A minibinder against a bacterial plasmid stabilization protein

The starting design was an 81-residue minibinder that lay across the helices of a bacterial plasmid stabilization protein and reached a neighbouring strand. All structures and binding outcomes here were computed, and none was measured.

Target: MPAYKVSITSAAERDIDESVKYICRDNTAAADKWLREILDRIAFLEKFPARAPRIPEFSAVGEDYRHLVFRNHRIVFRIKGKAVIVMRVVHSARLLELDEHRE

Starting design: MSKEKIEELAEKYFEEFKEYFRERIKESSINISVQISPRYLARSYFYIFLEKIPDKYDKEILKQLFEYLKKRFKRFIEELR

The predicted pose of the binder on its target:
Amino acid sequence: MPAYKVSITSAAERDIDESVKYICRDNTAAADKWLREILDRIAFLEKFPARAPRIPEFSAVGEDYRHLVFRNHRIVFRIKGKAVIVMRVVHSARLLELDEHRE
Amino acid sequence: MSKEKIEELAEKYFEEFKEYFRERIKESSINISVQISPRYLARSYFYIFLEKIPDKYDKEILKQLFEYLKKRFKRFIEELR
Repeated sequence: MPAYKVSITSAAERDIDESVKYICRDNTAAADKWLREILDRIAFLEKFPARAPRIPEFSAVGEDYRHLVFRNHRIVFRIKGKAVIVMRVVHSARLLELDEHRE
Repeated sequence: MSKEKIEELAEKYFEEFKEYFRERIKESSINISVQISPRYLARSYFYIFLEKIPDKYDKEILKQLFEYLKKRFKRFIEELR
């Protein structure tokens, strides 16, 4: 039974577009597969988003931020009521900071 | 190659894109389970499709082909929503 509505921010859409373009430079079939799989993983958040681990650094700011690592990328999302909002999709080795997104 | 021939080639590729996109939507649970705009999905898959077009064409032909395809895609997007 789906309990959450999942949406994607424009920042996360740009992140996905950048990753698709990057992968396409080497292999368009790999980019297609990556896109399908990342979108399917995002869609699954409608069911059990609270099973994903919280991001400890953001607990002190009172927001329910969580993350999943998938295909060397980190899907960063928050839970707000019955909404799941995908905030960023970044390479998993990148240190996640919200200072460029405080606005 | 004439403008009419480029347009004919572009329409052939655009029909291929529509079939490609339909298959991707059919395979994805995102269309049923997540409130994501069909326009966003179409844009992402269109980019990948353009990158799959063979580079066997003359540079000027390819430029005109892409211009036609992008213009046609804008109309397609309007039909989705």

The binder's second helix supplied much of the interface, with Y40, Y45, Y47 and I48 resting against target residues including E13, V20, C24 and L35. From its first helix, Y20 and R24 reached target D32. The loop between them set V34 and I36 against V6 and I8 on the target's strand. Each candidate below carried swaps in the binder and was compared with the template, the best design up to that point.

1. E51->G ranked about level with the template and was not kept. The glutamate, on the second helix, had leaned against target C24, whereas glycine only grazed target T28. That contact appeared dispensable.

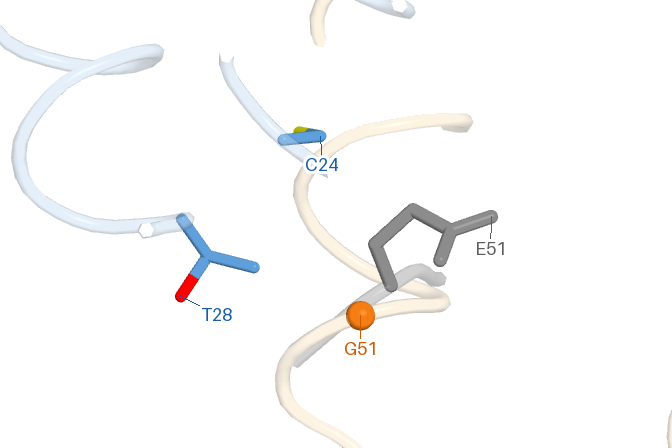
E51->G near target C24 and T28, with the old side chain in gray, the new one in orange and target residues in blue. These views use one predicted model apiece and draw its polar contacts as dashes; the text follows the consensus of the predictions, so the two can differ.

2. K5->N + Y40->F gave much stronger predicted binding and became the template. Binder position 5, on the first helix, had no steady target contact before or after. On the second helix, Y40 had touched target E13, and phenylalanine also reached I16 and D17. Losing the hydroxyl may have let the ring settle against nonpolar surface, though the two swaps were not tested apart.

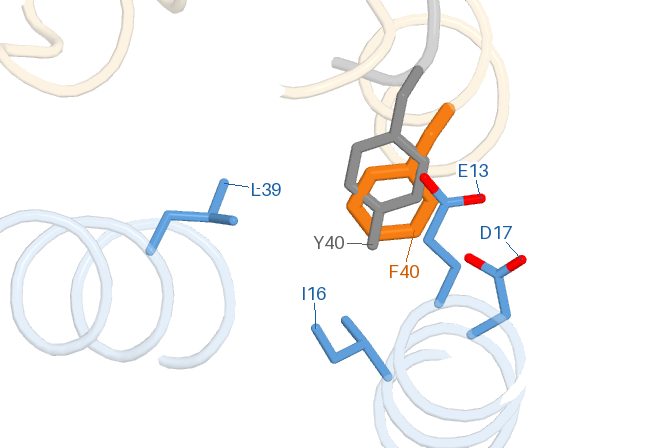
Y40->F with target E13, I16, D17 and L39.

3. S33->A + F40->Y ranked lower and was dropped. Alanine removed the loop's hydrogen bond to target E46, and the restored tyrosine withdrew from target I16 and D17, keeping only E13. Either loss could have mattered, and a new salt bridge from binder E27 to target R36 did not compensate.

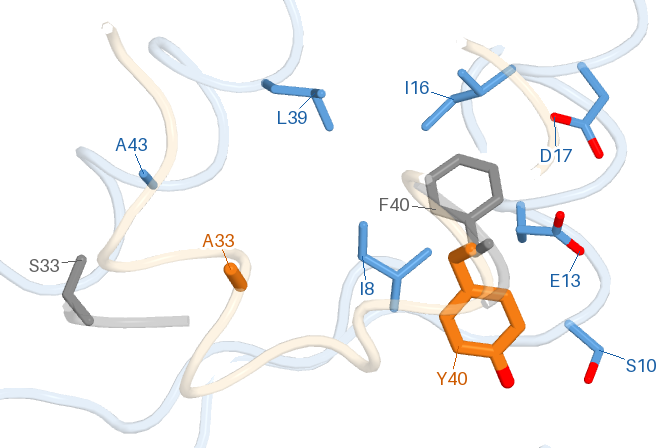
F40->Y + S33->A with target residues including E13, I16, D17 and A43.

4. With R24->Y, predicted binding was weaker, so arginine stayed. It had formed a salt bridge with target D32 while lying against the like-charged R36. Tyrosine kept only the R36 contact, and binder L41 lost touch with target L39. The bulky ring may have disturbed the surrounding fit, so the missing salt bridge need not have been the cause.

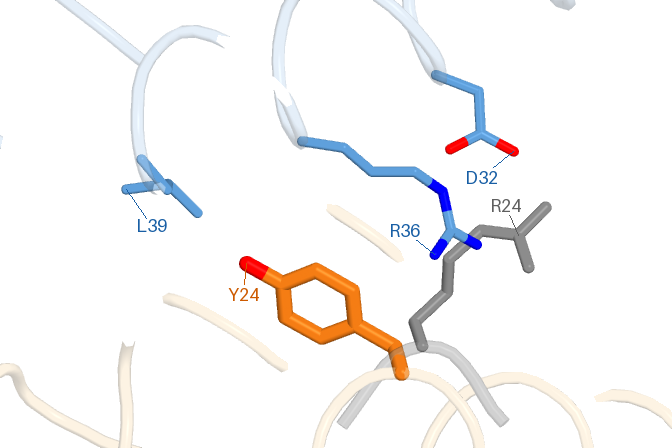
R24->Y with target D32, R36 and L39.

5. Y45->E ranked far lower and was discarded. Glutamate still touched target L35, as tyrosine had, but brought a negative charge close to target D32. Binder R24 lost its salt bridge to D32, and binder L41 left target L39, although new polar contacts formed elsewhere. Charge repulsion and the loss of an aromatic cover for L35 probably both contributed.

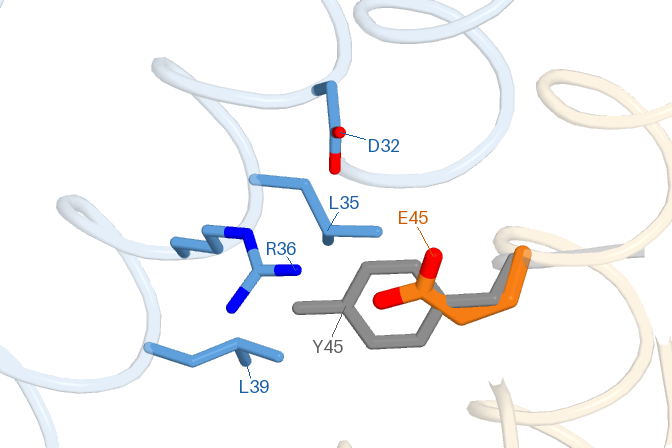
Y45->E with target D32, L35, R36 and L39.

6. R24->Q + L41->N made predicted binding much weaker, and neither swap was kept. Glutamine traded the salt bridge with target D32 for a hydrogen bond to target R36. On the second helix, asparagine scarcely reached target L39, which leucine had covered. A polar amide is a poor partner for leucine, but its share of the decline could not be separated.

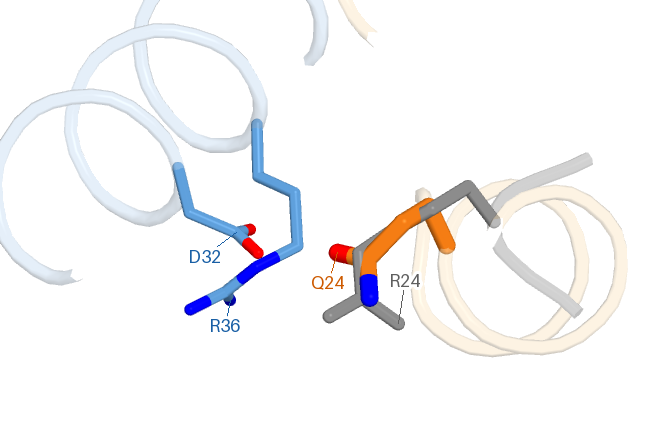
R24->Q with target D32 and R36.

7. Y20->E + R24->H ranked below the template and was set aside. Glutamate lost the tyrosine's hydrogen bond to target D32, and histidine only brushed target D32 and R36. The first helix thus gave up both its polar links to D32 while gaining an acid, which plausibly suited that region poorly.

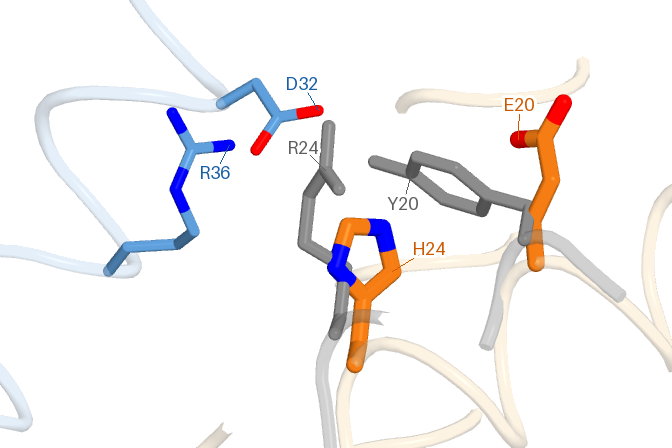
R24->H + Y20->E with target D32 and R36.

8. For Y45->I, predicted binding was far weaker, and tyrosine was retained. The shorter, branched side chain hardly met target L35. Since no charge had been added, the result suggested that this position needed reach and a broad surface, beyond simply being hydrophobic.

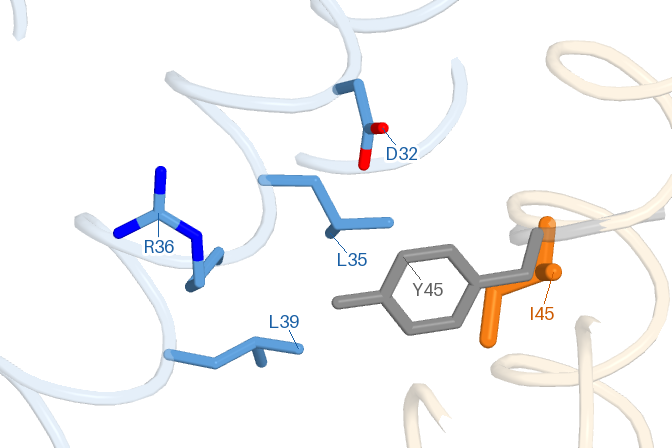
Y45->I with target D32, L35, R36 and L39.

9. S44->M ranked higher and became the template. Serine, on the second helix, had hydrogen-bonded to target D17. Methionine lay against D17 and extended to target V20 and L35. Filling this nonpolar space with a flexible chain was apparently worth more than the hydrogen bond.

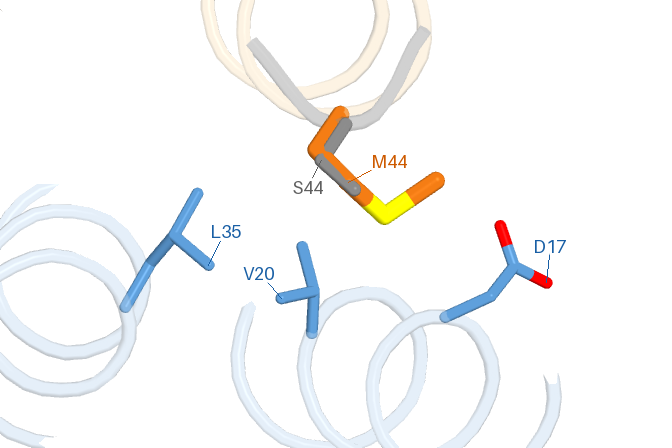
S44->M with target D17, V20 and L35.

10. M44->F weakened predicted binding, so methionine stayed. The ring kept target D17 and L35 but exchanged V20 for I16, which binder F40 then ceased to touch. A rigid ring here may have crowded its neighbour while leaving V20 less covered.

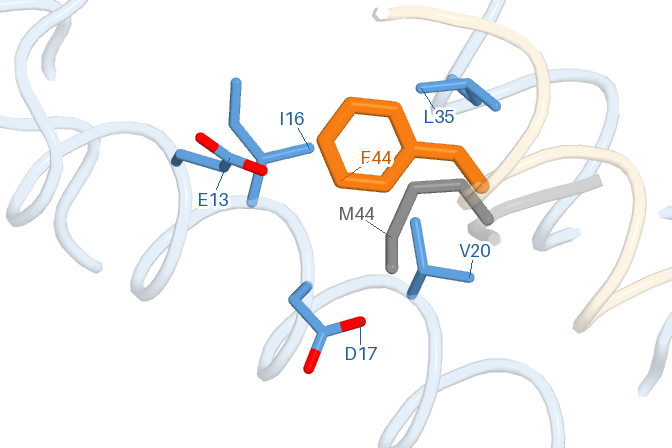
M44->F with target E13, I16, D17, V20 and L35.

11. S29->G + S33->N strengthened predicted binding, and both loop swaps entered the template. Position 29 only skimmed the target in either form. Asparagine kept the hydrogen bond to target E46, added one to target K5, and paired its backbone with that of target V6. Binder N31 and V34 also engaged E46, while binder I30 left target L39 and Y45 reached it. The loop seemed to have resettled along the strand, through asparagine's bonding, glycine's flexibility or both.

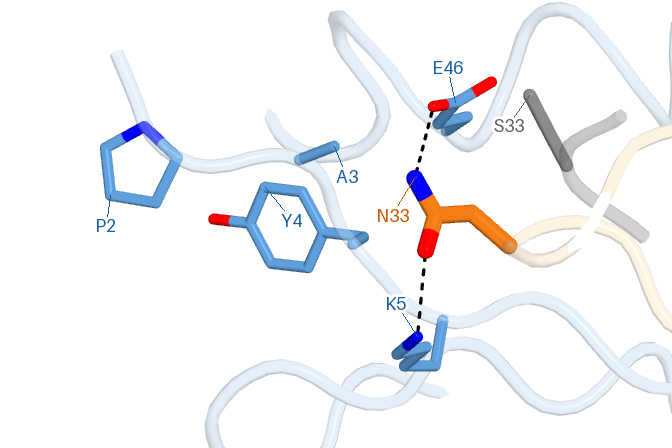
S33->N with target P2, A3, Y4, K5 and E46.

12. R24->A left the ranking essentially unchanged and was not adopted. Alanine lost the salt bridge to target D32 and made only glancing contact with target R36, which binder E27 and Y45 now engaged. The salt bridge therefore looked replaceable, supporting the idea that tyrosine's earlier cost came from poor fit.

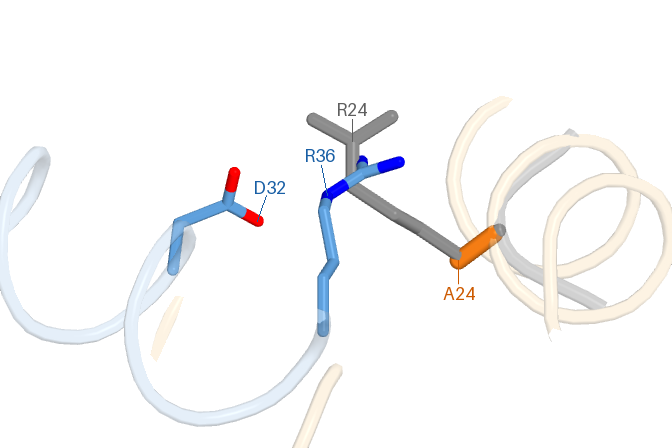
R24->A with target D32 and R36.

13. F40->K + E51->T ranked lower and was dropped. Lysine stayed against target E13 but lost I16, and binder M44 shifted from target V20 toward I16. Threonine preserved the contacts with target C24 and T28 and added a hydrogen bond to T28. Given the earlier tolerance at position 51, losing the ring was the likelier cause, although it was not isolated.

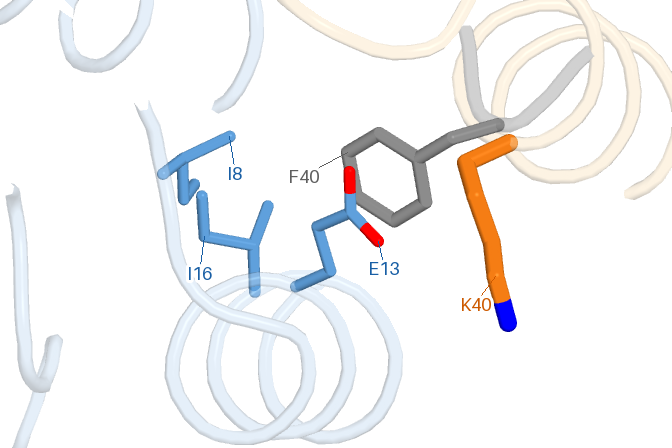
F40->K with target I8, E13 and I16.

14. After E27->F + Y45->W, predicted binding was about the same, and the template stood. Position 27 went from faint contact with target R36 to no steady contact. Tryptophan held target L35 and exchanged L39 for D32 and R36. This fitted the view that a large aromatic suited position 45.

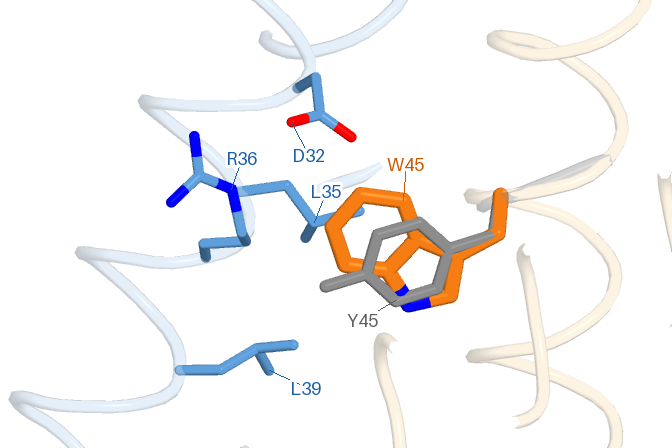
Y45->W with target D32, L35, R36 and L39.

15. I48->K ranked far lower and was rejected. Isoleucine had nestled among target V20, A31, D32 and L35. With lysine, the complex could not be modelled confidently, so its contacts were unknown. Burying a charge in this mostly nonpolar pocket was the probable problem.

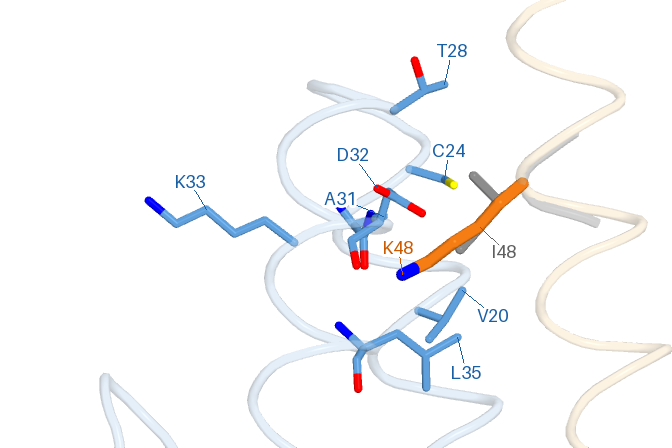
I48->K laid onto the template's pose, with target residues including V20, A31, D32 and L35.

16. L41->M + I48->V ranked much like the template and was not carried forward. Methionine covered target L39 as leucine had. Valine kept only the contact with target D32, and binder M44 lost target V20, while binder K52 gained a salt bridge to D32. A smaller nonpolar residue seemed tolerable at 48, perhaps helped by compensation nearby.

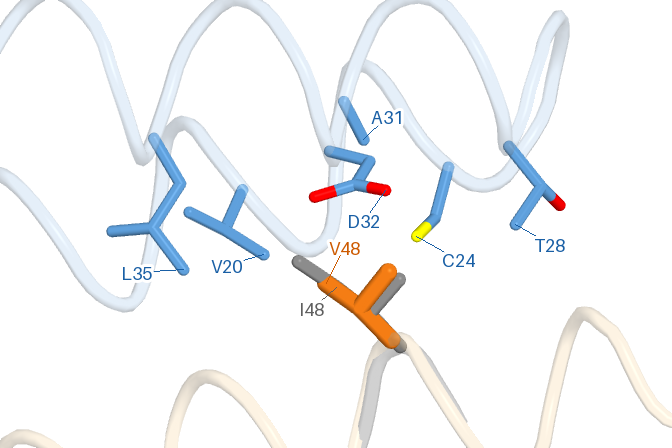
I48->V with target V20, C24, T28, A31, D32 and L35.

17. I36->E + M44->L gave weaker predicted binding and was not kept. Leucine reproduced methionine's contacts with target D17, V20 and L35. Glutamate lost the loop's hold on target I8, and binder N33 let go of target E46. The contacts pointed toward the loop swap, though leucine was never tested alone.

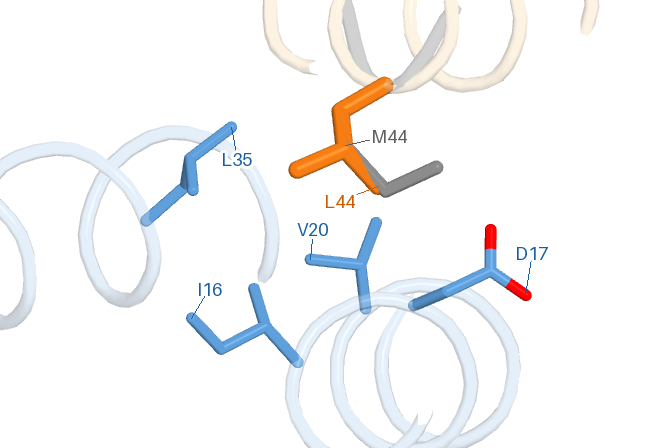
M44->L with target I16, D17, V20 and L35.

The best design was candidate 11, carrying K5->N + S29->G + S33->N + Y40->F + S44->M. It ranked far higher than the start, and its interface was predicted with confidence.

Final design: MSKENIEELAEKYFEEFKEYFRERIKESGININVQISPRFLARMYFYIFLEKIPDKYDKEILKQLFEYLKKRFKRFIEELR

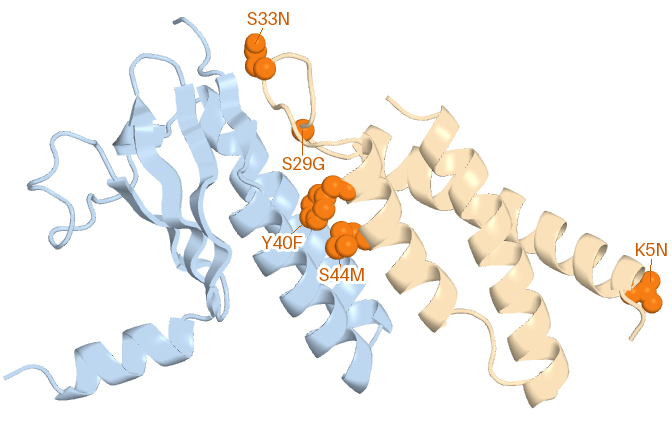
The final complex, with the target in pale blue, the binder in pale orange and side chains that differ from the start as orange spheres.

For this target, the predictions favored a largely nonpolar face on the binder's second helix. That meant phenylalanine at 40 against target I16, methionine at 44 across V20 and L35, a large aromatic at 45 over L35, and an aliphatic residue at 48 beside V20 and A31. Leucine or methionine at 41 suited target L39. In the loop, the favored design combined glycine at 29, asparagine at 33 bonding to target K5 and E46, and nonpolar residues at 34 and 36 against the strand. Binder positions 24 and 51 could shrink with little predicted cost.

The predictions disfavored charge at 45 or 48, isoleucine at 45, phenylalanine at 44 and tyrosine at 24. Evidence from paired swaps also argued, less firmly, against polar or charged replacements at 36, 40 and 41, and against removing both first-helix links to target D32.